The target is a transposase from Bacillales.

Target sequence: MKNHVYQNGRLIQTNKKFSALKQKQKEWITNELRQRYISAINHPHVKLNPKKRDQILDEVYDLIEGKEIWIPYGEVKRHYFSKIPSFIRKNKKMMQEEIKGES

Starting binder sequence: MTEEEYLDINEQLLNMYEDLSDKYDEIKENTGDEELVKRIEKLMKKHKKLMDFIVDILVKQNGLEETAEKVLKLFEELLDEFNELM

The two are predicted to dock like this:
Amino acid sequence: MKNHVYQNGRLIQTNKKFSALKQKQKEWITNELRQRYISAINHPHVKLNPKKRDQILDEVYDLIEGKEIWIPYGEVKRHYFSKIPSFIRKNKKMMQEEIKGES
Amino acid sequence: MTEEEYLDINEQLLNMYEDLSDKYDEIKENTGDEELVKRIEKLMKKHKKLMDFIVDILVKQNGLEETAEKVLKLFEELLDEFNELM
């Protein structure tokens, strides 16, 4: 009971960790975050500004709620921020390959 | 330090972690040096631990300046040990 609240007529576990999601749910959420993050970078050297970075999180969380996947917002935020370095690394590799292909 | 600077550190930690992981996979199959395998495993755990600490700072949006010296000192220590092993 302490770890649950009613939200939108449903009982939600308030302390659920991202790691407790099903593997396919974790993969889907990560892919939605990655695709939006990398697509939003229009320049090879620019990290996303905080506003756009946080908009992506809100957009993906809306999708999570729409699929009725019960996970606290803060857990998705923690996962997102832990993955941003890998998104940046992947984007830099893509940009380096484009420069190399043009020369 | 700024959020951007913390993210830059985490990017560098990830790059080093992946290099360590590649070396770990290489040497564990060759079975040559058990002490080196243990040192690499320990260093990989330290990288993950510092990366997780940085994520906590960024998520809370609090303590960015107060933690900067500690993070930079830990990062320098990890970089030094990485260069020693690689």
């Amino acid at each position: 009971m302490k770890n649950h609240v009613y939200q939108n007529g449903r009982l939600i576990q308030t302390n659920k960790k991202f790691s407790a999601l099903k593997q396919k749910q974790k993969e889907w959420i990560t892919n939605e975050l990655r695709q939006r993050y990398i697509s939003a970078i229009n320049h090879p050297h620019v990290k996303l500004n905080p506003k756009k970075r946080d908009q992506i999180l809100d957009e993906v969380y809306d999708l999570i709620e729409g699929k009725e996947i019960w996970i606290p917002y803060g857990e998705v935020k923690r996962h997102y921020f832990s993955k941003i370095p890998s998104f940046i690394r992947k984007n830099k590799k893509m940009m380096q390959e484009e420069i190399k292909g043009e020369s | 330090m700024t959020e951007e600077e913390y993210l830059d550190i985490n990017e560098q930690l990830l790059n080093m972690y992946e290099d360590l992981s590649d070396k770990y996979d290489e040497i564990k199959e060759n079975t040559g040096d058990e002490e080196l395998v243990k040192r690499i495993e320990k260093l990989m755990k330290k990288h993950k631990k510092l990366m997780d600490f940085i994520v906590d700072i960024l998520v809370k949006q609090n303590g960015l300046e107060e933690t900067a010296e500690k993070v930079l000192k830990l990062f320098e220590e990890l970089l030094d040990e990485f260069n020693e092993l690689m």

All structures and effects on binding described here were computed, and none was measured.

## Mutant 1: E11H and L14W

With E11H and L14W in its first helix, the binder was predicted to bind far more weakly than the starting design, which remained the baseline. Originally, E11 formed a salt bridge with target K92, and L14 lay against target P85 and S86. The mutant could not be placed reliably on the target. A lost charge pair or an oversized tryptophan could have been responsible.

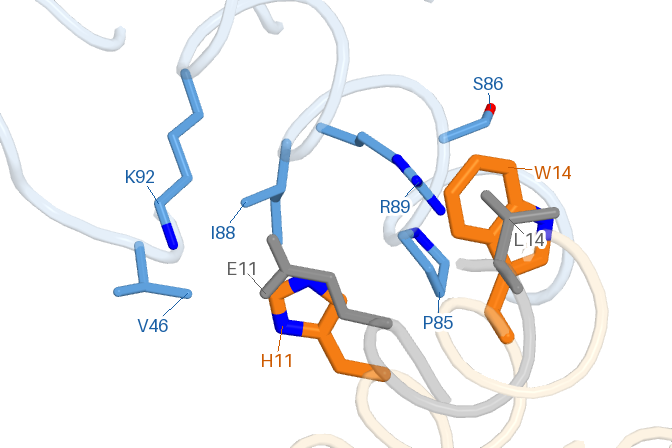
E11H and L14W near target P85, S86, R89 and K92, with old side chains in gray, new ones in orange and target residues in blue. Here and below, any dashes link polar atoms that lie close in one sampled model; some don't hold up in repeat predictions, and the text doesn't count them.

## Mutant 2: E4Y and N15Y

The first-helix replacements E4Y and N15Y produced a large predicted loss and were discarded. In the baseline, E4 only grazed target K47, whereas N15 made a hydrogen bond to target R89. No dependable binding mode emerged for the mutant. The rings may have been difficult to accommodate, but their effects could not be separated.

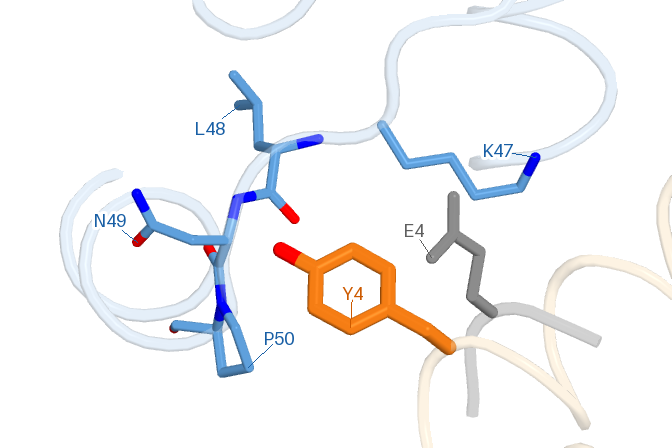
E4Y beside target K47, L48, N49 and P50.

## Mutant 3: D8E and E11Q

Together, D8E and E11Q were predicted to be about neutral, and the baseline was unchanged. The longer E8 preserved the salt bridge to K47, in a target loop. Q11 gave up the salt bridge to target K92, instead hydrogen bonding to the target backbone at P85 and resting against P85 and I88. Elsewhere, binder V55 gained contact with target R78, while binder L7 lost contact with target I84. These exchanges may have roughly cancelled.

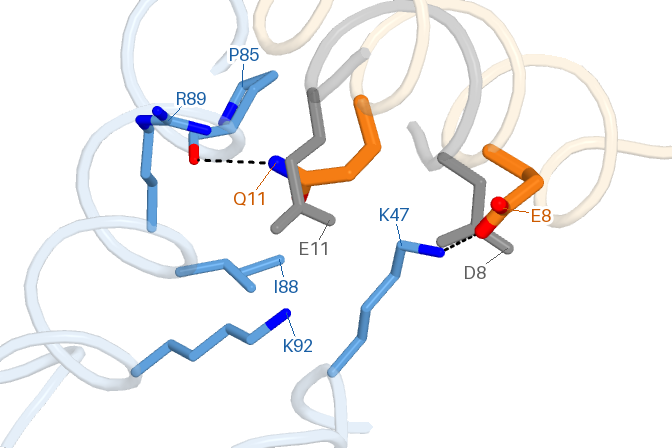
D8E and E11Q with target K47, P85, I88 and K92.

## Mutant 4: L7F and V55A

Predicted affinity decreased sharply when L7F in the first helix was combined with V55A in the second, and neither was kept. L7 had touched target I84, and V55 had sat against target F81 and S82. The new complex was too uncertain to interpret, although phenylalanine could have crowded one contact while alanine left the other underfilled.

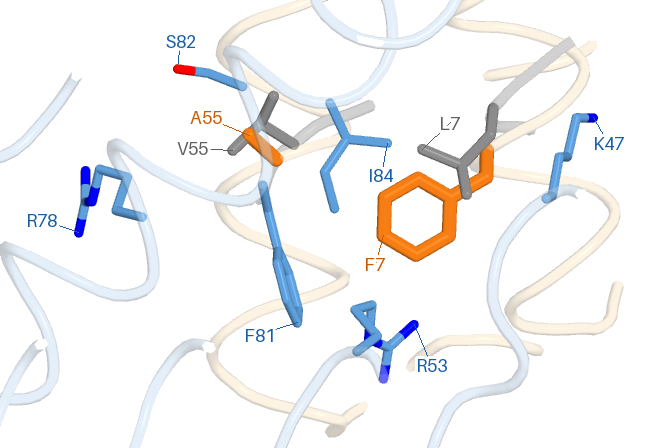
L7F and V55A among target residues including F81, S82 and I84.

## Mutant 5: E3L and D56N

The pair E3L and D56N was predicted to be strongly deleterious and was set aside. In the baseline, E3 in the first helix paired with target R53, and D56 in the second with target R78. Both replacements removed a negative charge facing an arginine, a plausible cause of the loss, though the mutant gave no trustworthy arrangement in which to check this.

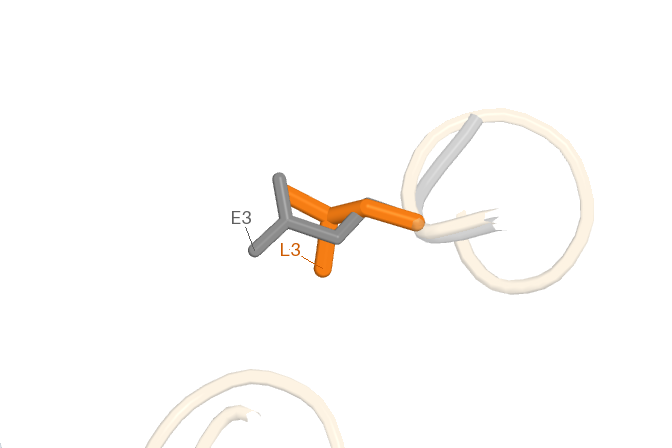
E3L, with the old binder superimposed on the new pose and no target residue near enough to be drawn.

## Mutant 6: E3N

On its own, E3N caused a large decrease in predicted affinity, so E3 stayed. Asparagine is shorter than glutamate and uncharged, and cannot reproduce its salt bridge with target R53. The binder's position became uncertain after this single replacement, suggesting that the charge or reach of E3 helped to anchor the beginning of the first helix.

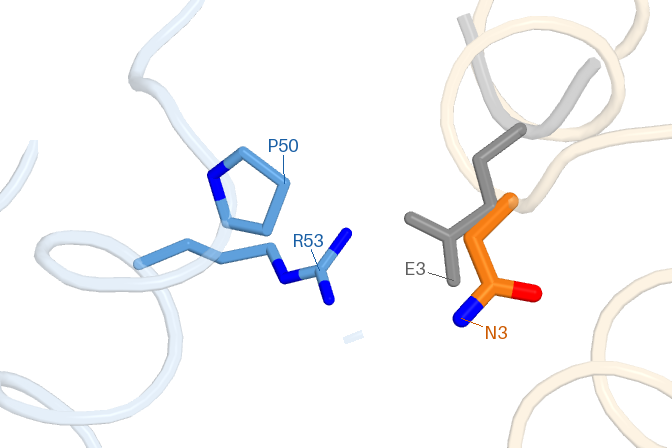
E3N next to target P50 and R53.

## Mutant 7: L14P and V59L

A mutant carrying L14P and V59L was predicted to bind much more weakly and was dropped. L14 had contacted target P85 and S86, while V59, in the second helix, had leaned on target R78 and F81. New contacts could not be assigned with confidence. Proline lacks the backbone hydrogen bond donor that a helix relies on and may have distorted the first helix, but the larger leucine could also have contributed.

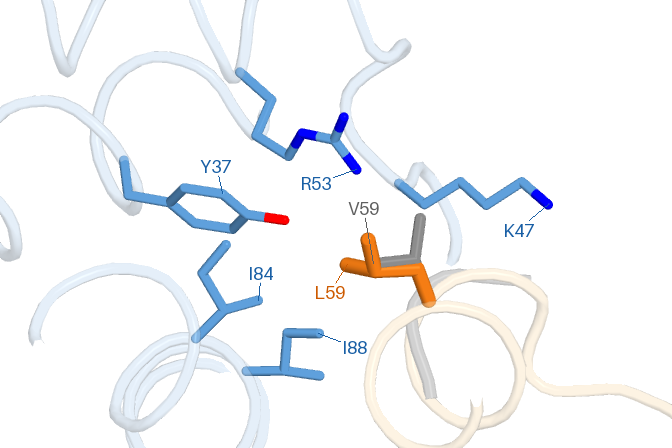
V59L, with the old binder superimposed on the new pose, near target Y37, K47, R53, I84 and I88.

## Mutant 8: E11F

The predicted effect of E11F alone was strongly negative, and the starting design remained the baseline. Phenylalanine removed the carboxylate that had paired with target K92, and the modelled complex became unreliable. Since uncharged glutamine had been tolerated here in mutant 3, the ring's bulk or lack of polarity seemed a likelier cause than the loss of charge alone.

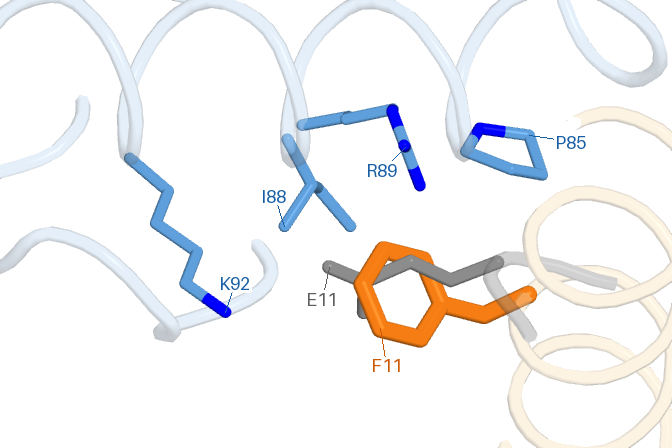
E11F surrounded by target P85, I88, R89 and K92.

## Mutant 9: L14D

The single replacement L14D gave a predicted gain and was carried forward as the new baseline. Leucine had lain against target P85 and S86. Aspartate kept the P85 contact and added a salt bridge to target R89, suggesting that this first-helix position was better used for charge pairing than for nonpolar contact alone. Elsewhere, binder V55 came into contact with target R78, and binder L7 parted from target I84.

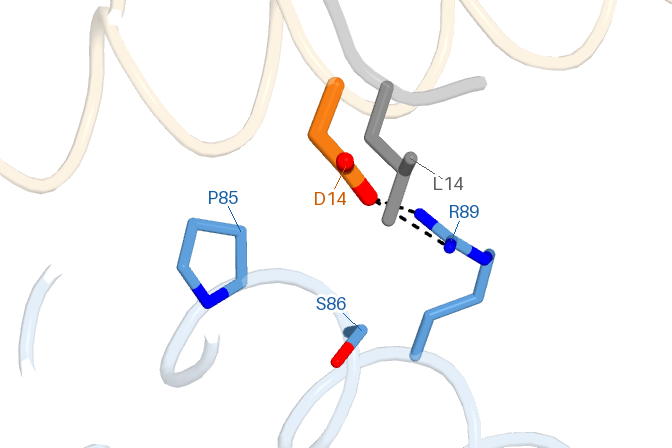
L14D beside target P85, S86 and R89.

## Mutant 10: E18D

Shortening a first-helix acid through E18D decreased predicted affinity relative to the new baseline, and glutamate was retained. Both E18 and D18 lay against target R89 and formed a salt bridge with it, so the contacts did not explain the difference. Aspartate generally favors helices less than glutamate does, and here that cost may have come without a new interaction to offset it.

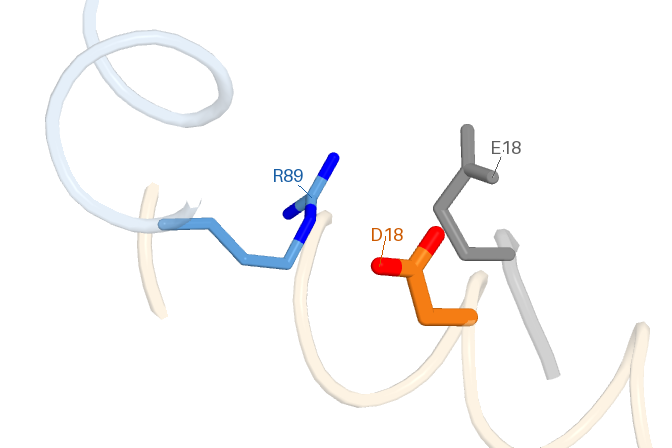
E18D and target R89.

## Mutant 11: E18Q and V55Q

Introducing E18Q and V55Q led to a large predicted loss, leaving the baseline as it was. E18 had paired with target R89, and V55 had nestled among target R78, F81 and S82. The mutant had no well-defined placement. One replacement removed a charge and the other put a longer, polar side chain at a packing site, and either could have mattered.

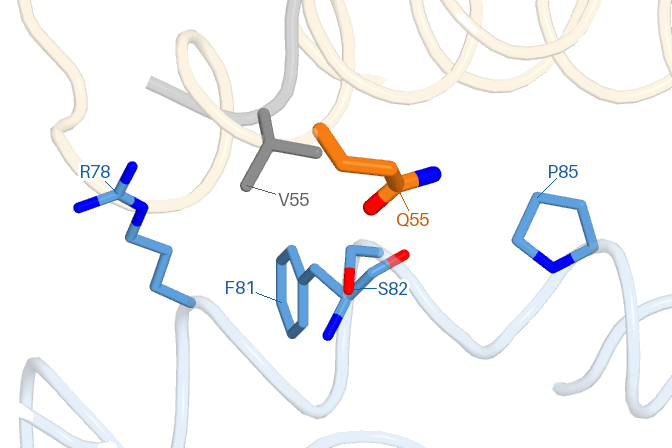
V55Q with target R78, F81, S82 and P85.

## Mutant 12: E11Q and H47F

With E11Q and H47F, the binder was predicted to bind more tightly, and both entered the baseline. E11, which in the preceding baseline paired with target K47, gave way to a glutamine that hydrogen bonded to the backbone of target P85 and contacted P85 and I88. Unlike a carboxylate, an amide can donate such a bond.

Binder position 47, in the second helix, made no persistent target contact as either histidine or phenylalanine. Even so, the gain could not be assigned to Q11 alone: E11Q had been part of a neutral pair in mutant 3, and F47 might have affected the binder's own fold.

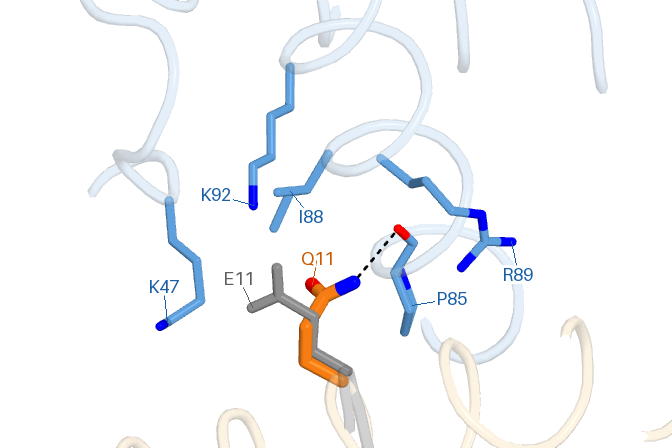
E11Q near target K47, P85, I88 and K92.

## Mutant 13: K38R and Q61E

Predicted affinity was essentially unchanged by K38R and Q61E, which were not adopted. Binder position 38, in the second helix, had no lasting target contact before or after. In a binder loop, E61 formed a salt bridge with target K77 where Q61 had made no steady contact, while binder V59 lost its contact with target F81. The new charge pair may have been offset, or may have been worth little.

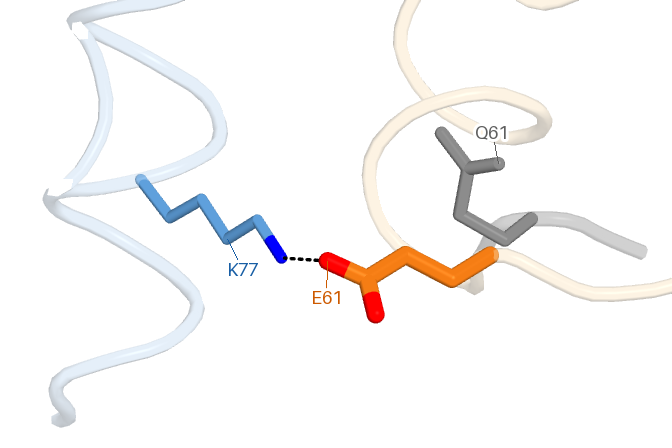
Q61E and target K77.

## Mutant 14: N15D and D80K

The combination of N15D and D80K was predicted to be beneficial and became the baseline. At binder position 15, a hydrogen bond to target R89 became a salt bridge, placing another carboxylate beside the arginine already engaged by binder D14. Position 80, in the binder's third helix, had no consistent target contact in either form. Charge pairing at R89 was the more direct explanation, although neither replacement was tested alone.

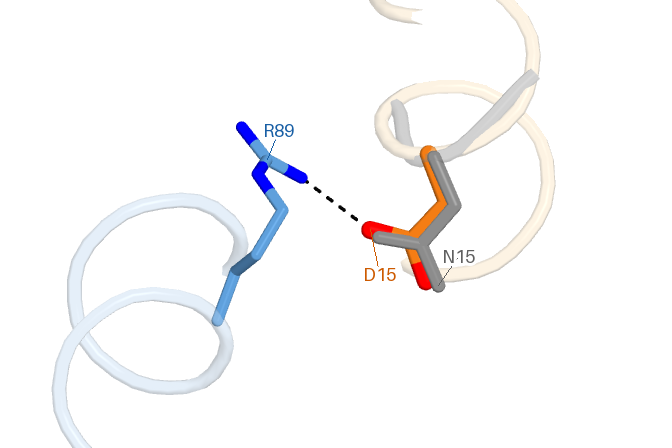
N15D and target R89.

## Mutant 15: D8K and N10F

The first-helix pair D8K and N10F had a strongly negative predicted effect and was rejected. D8 had formed a salt bridge with target K47, whereas N10 had only brushed target F81 and P85. The mutant's binding geometry was unresolved. Repulsion between the new lysine and target K47 was a reasonable inference, but so was crowding by phenylalanine.

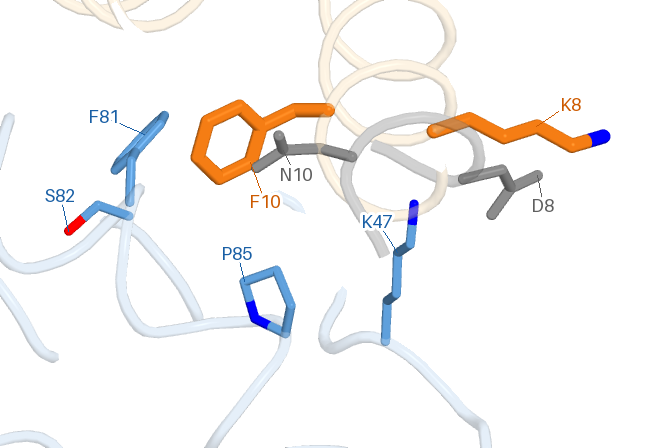
D8K and N10F with target K47, F81, S82 and P85.

## Mutant 16: Q11V and L58Y

The binder bearing Q11V and L58Y was predicted to bind more weakly, so the baseline stood. Valine maintained contact with target P85 and I88 but could not supply glutamine's hydrogen bond to the backbone. In the second helix, Y58 met target F81 as leucine had.

Other contacts shifted too. Binder E4 and E18 gained salt bridges to target R53 and R89, respectively, and binder L7 regained target I84. Meanwhile, binder D15 lost its salt bridge to R89, and binder V59 its packing against target K77. The missing hydrogen bond was therefore only one possible cause.

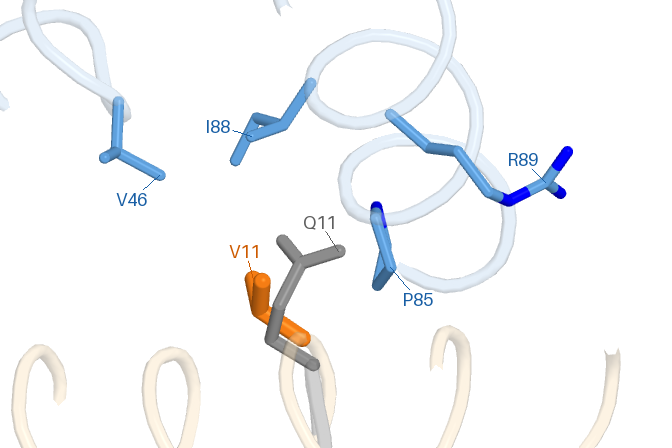
Q11V near target V46, P85, I88 and R89.

## Mutant 17: E4V and D15S

A large predicted loss followed E4V and D15S, and neither was retained. E4 had made only marginal contact with target K47, and valine had no stable partner. Serine gave up the salt bridge from binder position 15 to target R89, and binder Q11 lost its hydrogen bond to the target backbone. Binder E18 picked up a salt bridge to R89, apparently without compensating. The contacts pointed toward D15S, though E4V could not be excluded.

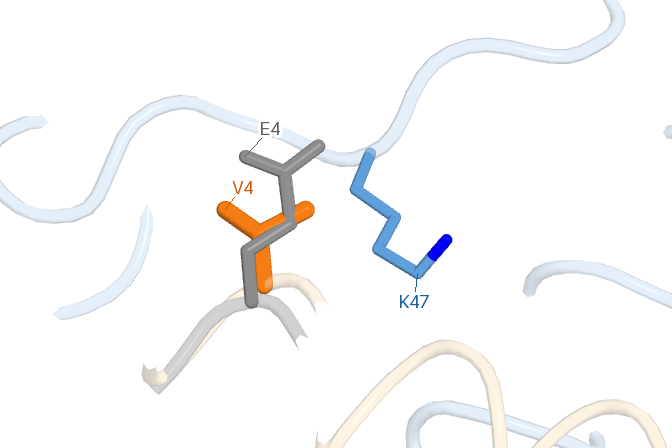
E4V and target K47.

## Mutant 18: E3Q and D15N

Exchanging two acids for their amides, through E3Q and D15N, was predicted to be deleterious, and the baseline was kept. Binder Q3 still reached target R53 and N15 still reached target R89, but each salt bridge became a hydrogen bond. With size and partners preserved, the result suggested that charge itself mattered at one or both positions.

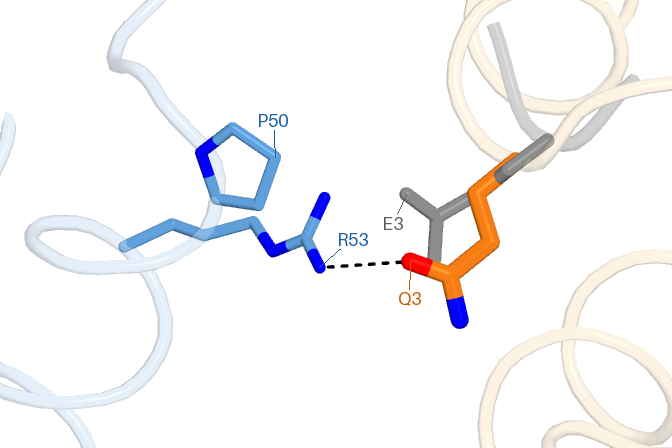
E3Q beside target P50 and R53.

## What the predictions favor

The best design overall was mutant 14, which carried E11Q, L14D, N15D, H47F and D80K. It was predicted to bind far more tightly than the starting design, with a confidently modelled interface.

Final binder sequence: MTEEEYLDINQQLDDMYEDLSDKYDEIKENTGDEELVKRIEKLMKKFKKLMDFIVDILVKQNGLEETAEKVLKLFEELLKEFNELM

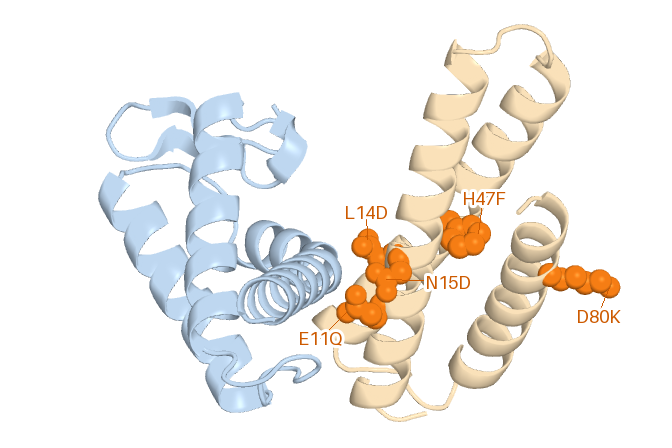
The whole final complex, with the target in pale blue, the binder in pale orange and side chains that differ from the start as orange spheres.

The predictions favor a binder that meets this target's basic residues with acids: E3 for target R53, D8 for target K47, D14 and D15 for target R89, and D56 for target R78. Single replacements support this most directly at binder positions 3 and 14, and also favored glutamate over aspartate at position 18. At binder position 11, the favored design has a glutamine that both fits against target P85 and I88 and hydrogen bonds to the backbone. On the second helix, the aliphatic V55, L58 and V59 cover the target patch formed by K77, R78, F81 and S82.

The predictions argue against neutralizing or reversing the interface acids, and against putting aromatic rings or proline on the binding face of the first helix. Changes in size or polarity at binder positions 55, 58 and 59 also accompanied predicted losses. Most of these cautions rest on paired replacements, so they apply more firmly to the combinations tested than to any single side chain.